# Fitting a nanobody to yeast Bem1

The surface this nanobody covers on Bem1, from Saccharomyces cerevisiae, takes in a loop, the end of a helix with the segment that follows it, and parts of the neighboring strands.

Target sequence: GAMGSSTSGLKTTKIKFYYKDDIFALMLKGDTTYKELRSKIAPRIDTDNFKLQTKLFDGSGEEIKTDSQVSNIIQAKLKISVHDI

Starting nanobody: QVQLQESGGGLVQAGGSLRLSCAASGSSISNAIMGWYRQAPGKEREFVAAILADDIISYADSVKGRFTISRDNAKNTVYLQMNSLKPEDTAVYYCAVKLDAESDEIYWGQGTQVTVSS

Here is the predicted structure of the unmutated complex.
């Protein structure tokens, strides 16, 4: 980029997803919205009917429903579990 | 390596408040993920709240607005302030810690009983 201008966009962060016995990862920008996140997950698991939770320890976590939650997860590099509804 | 000691549980009337404490020893919690889980009789252990190293905080929907997690690094202790308690909050509350976000090692406390009477 030019001198004195921003040369960086938002960095991507590797976030792991746990779906049943499957583990997959997506590279996500810090400004990824909840809608964008869902659109990236759906093709991977072949359904639109799912909910997302943080995977902090060995079980359930907070259900992810908002852009702010997604932003916090990416910043903190948290894992996500995906559950069929 | 890490030992966790919960305290502050007890019997309280619905609408009341309790503050749970989880004191850690053996390692600093300043860079840790600390959390609270609870388990009612006959149910699976469920997430309540967590606080990360950069003080990002996460809550289960069922407690949001009523419970507040906080950390005191100088005392190596995490707290759960529980307000507007309901009978449904009755459970054994467990403190958990991961020393960093990428660790697979989880340390659990022994649990403290919280009983909310109507």

Structures and outcomes here are computed rather than measured, with each substitution's effect inferred from how a structure prediction model rates the interface. Numbering runs sequentially along each chain, without an antibody scheme. All substitutions are in the binder, and each variant is built from and compared with the baseline, meaning the best design so far. The starting nanobody has no reliable predicted placement on Bem1.

## 1. S58G and K98Y

Pairing S58G in CDR2 with K98Y in CDR3 is computed to be unfavorable. One substitution removes a hydroxyl and the other trades a positive charge for an aromatic ring. Neither design docks convincingly, so contacts cannot explain the difference, and the start remains the baseline.

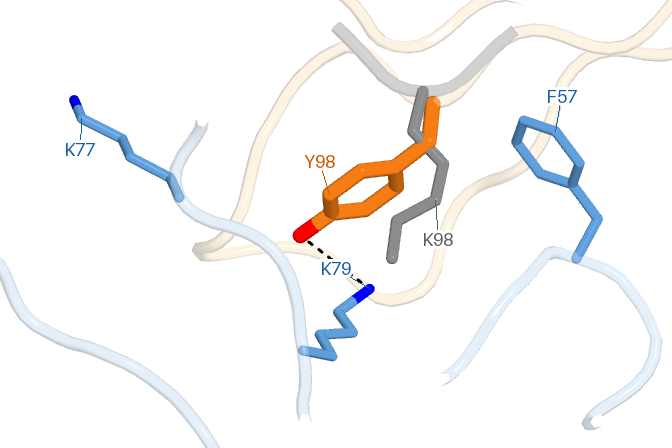
K98Y near target F57, K77 and K79, with the old binder laid onto the new pose, the old side chain gray, the new one orange and target residues blue. The close-ups each come from a single predicted structure, whose polar contacts are dashed; the description keeps to bonds found in a majority of the models.

## 2. A96V and I106T

Together, A96V and I106T in CDR3 are computed to be favorable, and both enter the baseline. The nanobody now takes a defined position, with V96 and T106 against target F57. Valine offers that ring more nonpolar surface than alanine, which plausibly helps, but this variant cannot divide the credit.

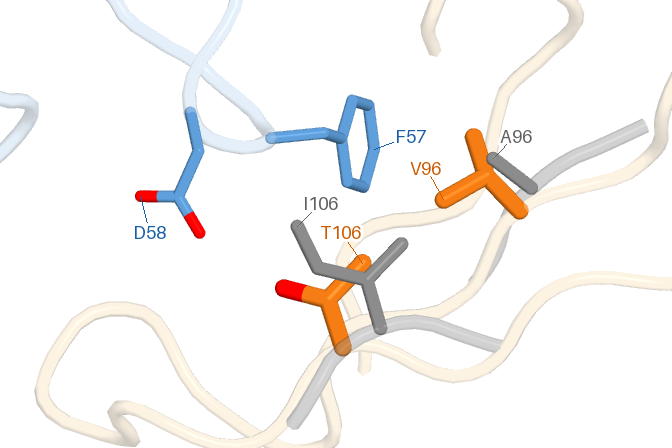
A96V and I106T beside target F57 and D58.

## 3. E102Y

E102Y in CDR3 is computed to be strongly unfavorable. The glutamate only grazes target K77, yet with tyrosine the model can no longer place the binder reliably. Lost charge attraction may contribute, though so faint a contact hardly explains so large a drop. The baseline is unchanged.

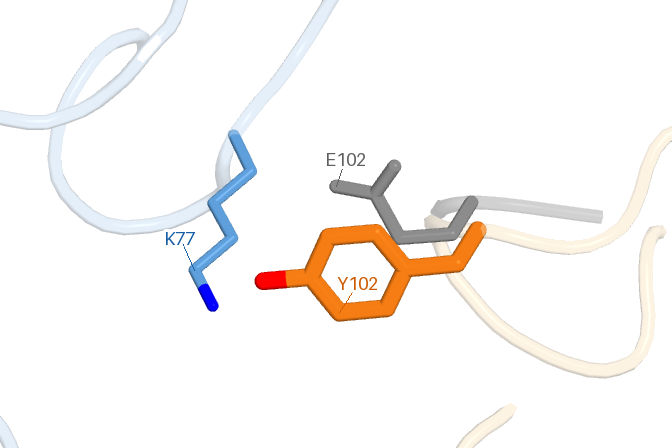
E102Y near target K77, with the variant laid onto the earlier design's pose.

## 4. D54H

In CDR2, D54H is computed to be favorable and is carried forward. Aspartate brushes Q75 on the target helix, while histidine lightly reaches both Q75 and A76.

Elsewhere, binder Y37 gains a hydrogen bond to the backbone of target L56 as binder K98 loses one. Binder L52 and I56 meet target L56 and Q75 respectively, and binder S58 stops packing against target E62. The benefit may come from this wider resettling.

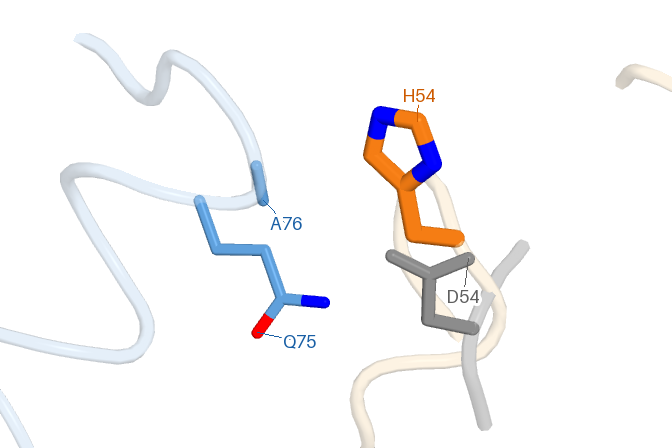
D54H beside target Q75 and A76.

## 5. L52M and D104K

The variant with L52M in CDR2 and D104K in CDR3 is computed to be unfavorable and is dropped. Leucine touches target L56 and L78, whereas methionine keeps only L78. Lysine removes a like-charge pairing with target D58 but finds no lasting partner, and binder I56 loses target A76. Poorer packing could outweigh the electrostatic relief, although neither substitution is tested alone.

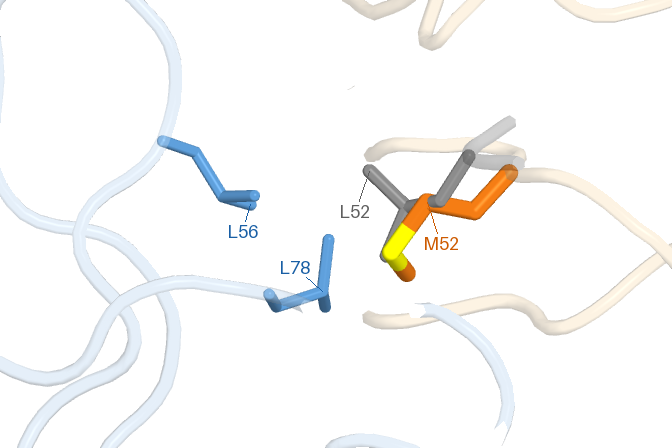
L52M with target L56 and L78.

## 6. H54K and S58I

Two CDR2 substitutions, H54K and S58I, are jointly computed to be unfavorable, so the baseline stands. Lysine retains only a glancing contact with target Q75. Isoleucine rests against target E62 but cannot make serine's hydrogen bond to it, and binder L52 loses target L56. A new salt bridge from binder D104 to target K79 apparently does not compensate.

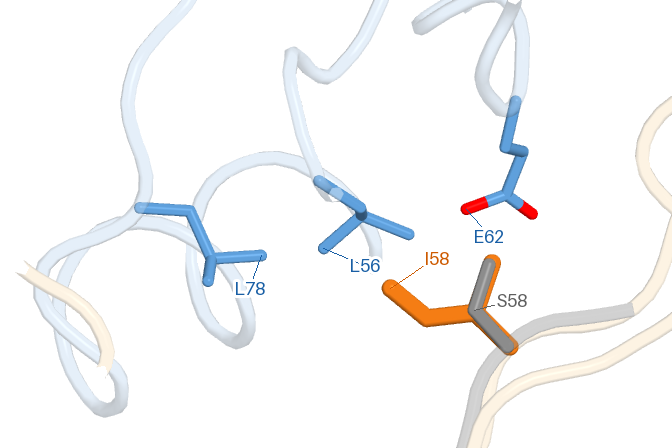
S58I among target L56, E62 and L78.

## 7. M34V

M34V in CDR1 is computed to be favorable and joins the baseline. Both side chains only skim target F57, so the contacts do not explain the gain. A shorter, beta-branched residue might support the local fold better.

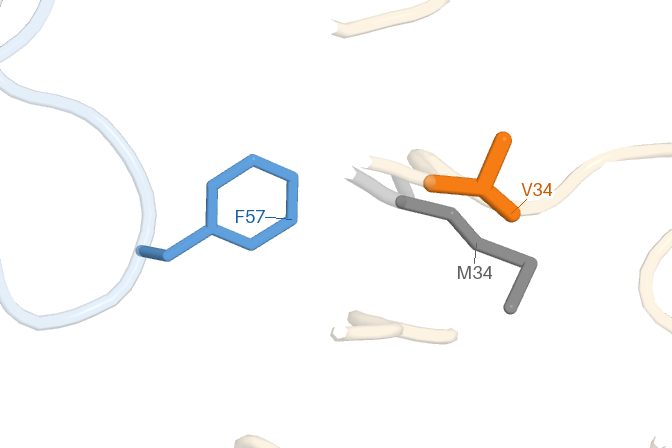
M34V near target F57.

## 8. V34I

At the same position, V34I is computed to be about neutral. The extra carbon leaves the marginal contact with target F57 as it was, suggesting that either branched side chain fits. Valine stays.

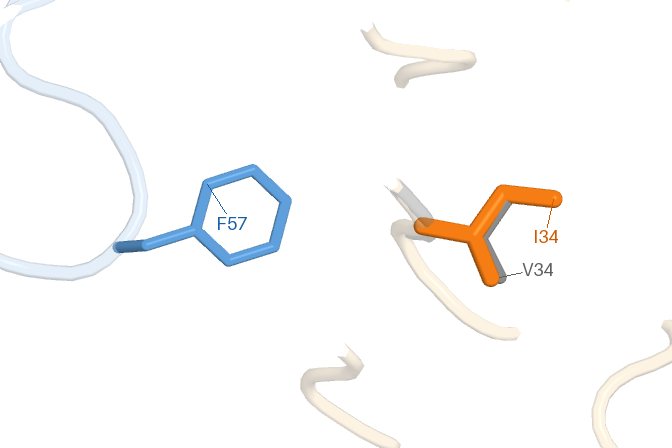
V34I near target F57.

## 9. V96S

Back in CDR3, V96S is computed to be highly unfavorable. Valine lies against target F57, and with a small polar serine there the complex has no dependable arrangement. Because binder T106 is still present, this isolates position 96 and suggests that nonpolar cover for the ring matters. V96 is retained.

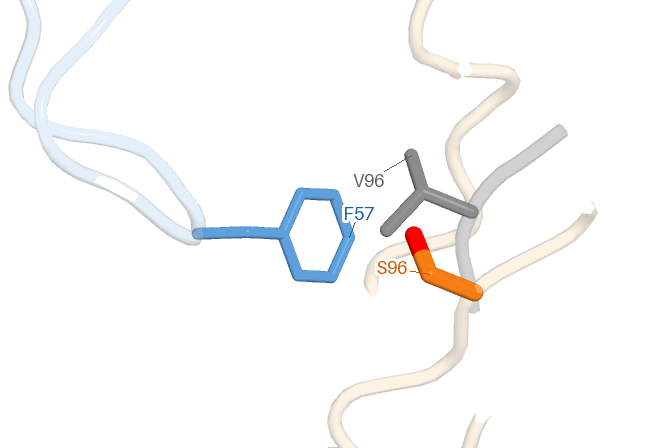
V96S beside target F57.

## 10. L52A

Shortening a CDR2 side chain with L52A is computed to be favorable, giving a new baseline. Alanine keeps target L78 but gives up L56, and the binder shifts. Binder I33 now reaches both of those leucines, while binder F47 leaves target L56. Binder Y37 exchanges hydrogen bonds to the target backbone at L56 and S60 for one at D58.

The smaller residue probably permits a better overall fit, consistent with the earlier result for the variant carrying the longer methionine.

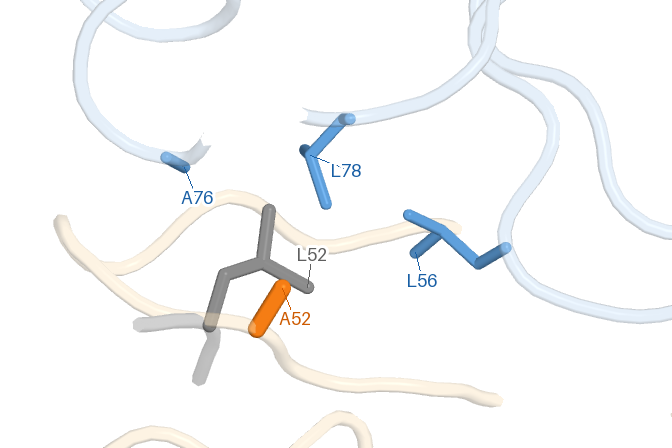
L52A with target L56, A76 and L78.

## 11. A101S

A101S in CDR3 is computed to make little difference and is not kept. Alanine lightly touches target residues A76 through K79, while serine hydrogen bonds to the backbone of A76 and K77. Binder E102 loses its packing against target K77, which, along with the cost of desolvating a hydroxyl, may cancel the gain.

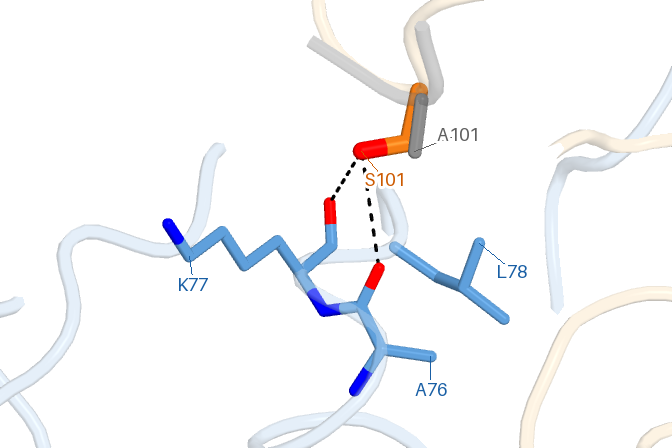
A101S alongside target A76, K77 and L78.

## 12. G35Y

The CDR1 substitution G35Y is computed to be very unfavorable. Glycine sits just within reach of target F57, and tyrosine leaves the binder without a trustworthy placement. The bulky ring likely takes space that F57 needs, and glycine stays.

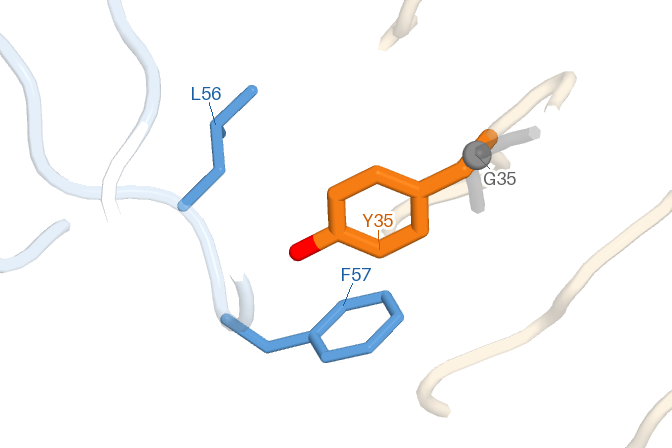
G35Y near target L56 and F57.

## 13. S58I

On its own, S58I is computed to be strongly unfavorable and is discarded. In this baseline, serine hydrogen bonds to the backbone of target G61. Isoleucine instead leans on target L56 and E62. Binder F47 moves from target F57 and G59 to L56, and binder I33 loses that leucine. The added hydrophobic contact seems to cost both a polar anchor and the fit around the loop.

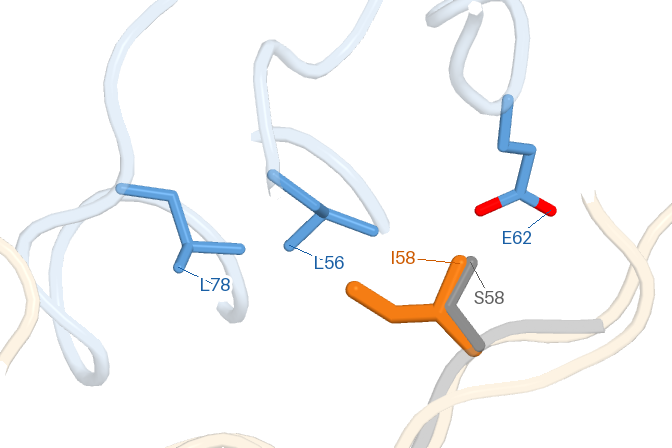
S58I among target L56, E62 and L78, with the old binder laid onto the new pose.

## 14. D104E

Lengthening an acidic CDR3 side chain with D104E is computed to be essentially neutral. Either acid forms a salt bridge with target K79, which may be why length matters little. Binder A101 gains packing against target K77 and L78 while binder E102 loses its packing against K77. The baseline keeps aspartate.

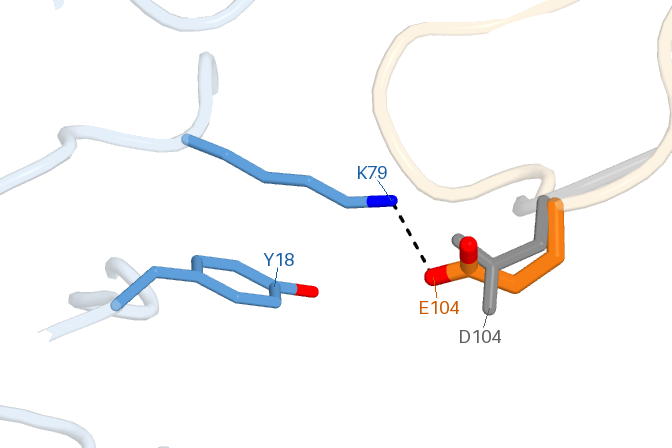
D104E with target Y18 and K79.

## 15. S58K

S58K in CDR2 is computed to be unfavorable, so serine remains. Lysine touches target G61 without serine's backbone hydrogen bond. Binder A53 and D55 pick up contacts with target N72, S68 and Q69, but binder Y37 loses its bond to target D58, and binder F47 leaves target F57 and G59. Holding the loop appears to be worth more than those additions.

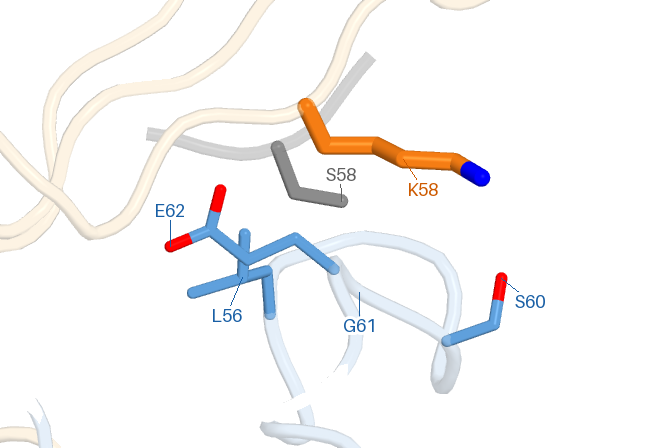
S58K beside target L56, S60, G61 and E62.

## 16. A50F and S103N

Combining A50F in CDR2 with S103N in CDR3 is computed to be highly unfavorable, and neither is kept. Alanine fits against target L56 and F57, whereas phenylalanine contacts L56 and L78. Binder I33, Y37 and F47 each lose a contact with the target loop. Position 103 only grazes target K79 either way, so crowding at 50 is the likelier cause, though it is not isolated.

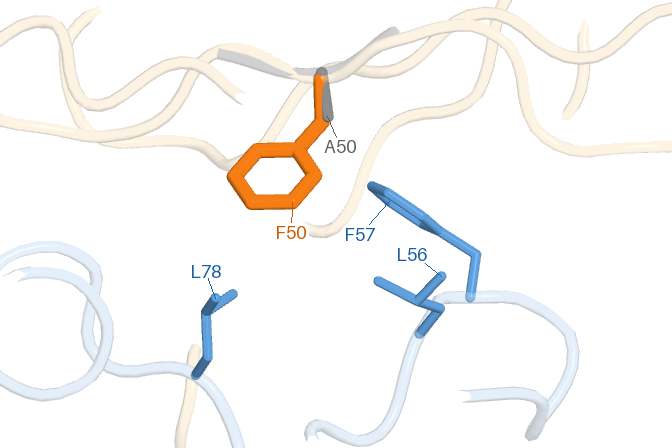
A50F with target L56, F57 and L78, with the old binder laid onto the new pose.

## 17. S103A

S103A is computed to be roughly neutral, leaving the baseline as it is. Both residues make minimal contact with target K79, so the hydroxyl looks dispensable. New packing of binder A101 against target K77 and L78 brings no clear advantage.

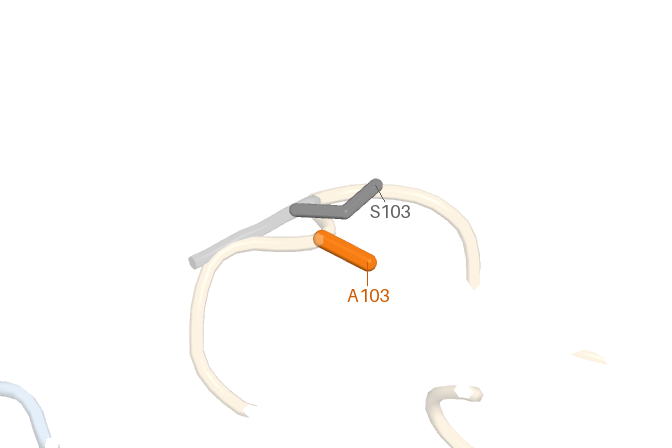
S103A, with no target residue close enough to be drawn.

## 18. I33V and E102Y

I33V in CDR1 plus E102Y in CDR3 is computed to be favorable, and both are adopted. Valine keeps target L56 and F57 but releases L78. Tyrosine gives up glutamate's salt bridge with target K77, lies against target K16, K77 and K79, and hydrogen bonds to the K16 backbone. The long carbon chains of lysines make good partners for an aromatic ring. Binder Y37 and F47 also gain contacts with target D58, while binder S58 loses its bond to target G61.

E102Y alone is strongly unfavorable in variant 3, so its effect appears to depend on context. The intervening substitutions, I33V or both could be responsible.

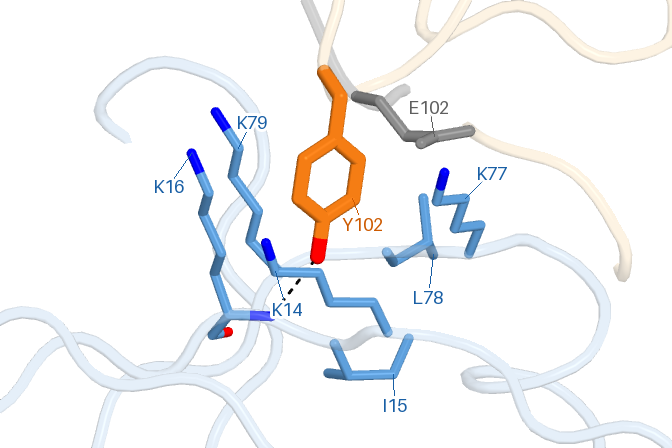
E102Y among target K14, I15, K16, K77, L78 and K79.

## What the predictions favor on Bem1

Variant 18 is the best design overall, carrying I33V, M34V, L52A, D54H, A96V, E102Y and I106T. It is computed to be far more favorable than the start, with a confidently predicted interface.

Final sequence: QVQLQESGGGLVQAGGSLRLSCAASGSSISNAVVGWYRQAPGKEREFVAAIAAHDIISYADSVKGRFTISRDNAKNTVYLQMNSLKPEDTAVYYCVVKLDAYSDETYWGQGTQVTVSS

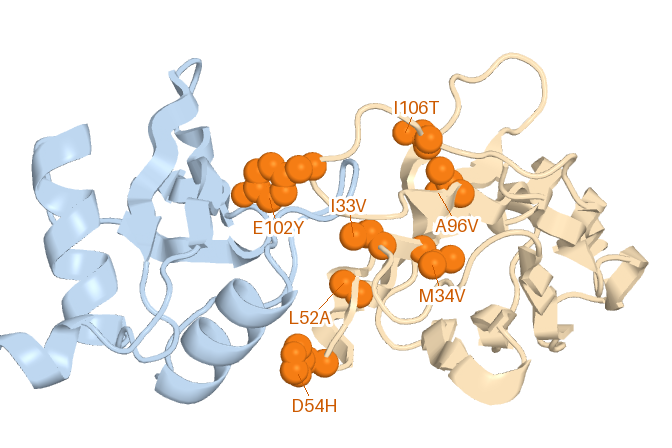
The whole final complex, with the target pale blue, the binder pale orange and side chains that differ from the start as orange spheres.

The predictions chiefly favor a close nonpolar fit around target L56 and F57. Compact binder residues V33, A50 and V96 supply it alongside the framework aromatics Y37 and F47, with Y37 also hydrogen bonding to target D58. Small residues are preferred at binder 35 and 52. At binder 58 the preference is serine, which in the final model bonds to the backbone of target S60.

Around that center, binder H54 hydrogen bonds to target Q75, and hydrophobic binder I56 covers target T54, N72, I73 and L78. Binder A101 meets target L78 and K79, and aromatic Y102 lies among the target lysines, though tyrosine is supported only in the final background.

The models argue against bulk at binder 35 and probably 50, a small polar residue at 96, and replacing serine at 58. Conservative changes at 101, 103 and 104 offer little, and contacts gained elsewhere do not appear to repay a looser fit around target F57.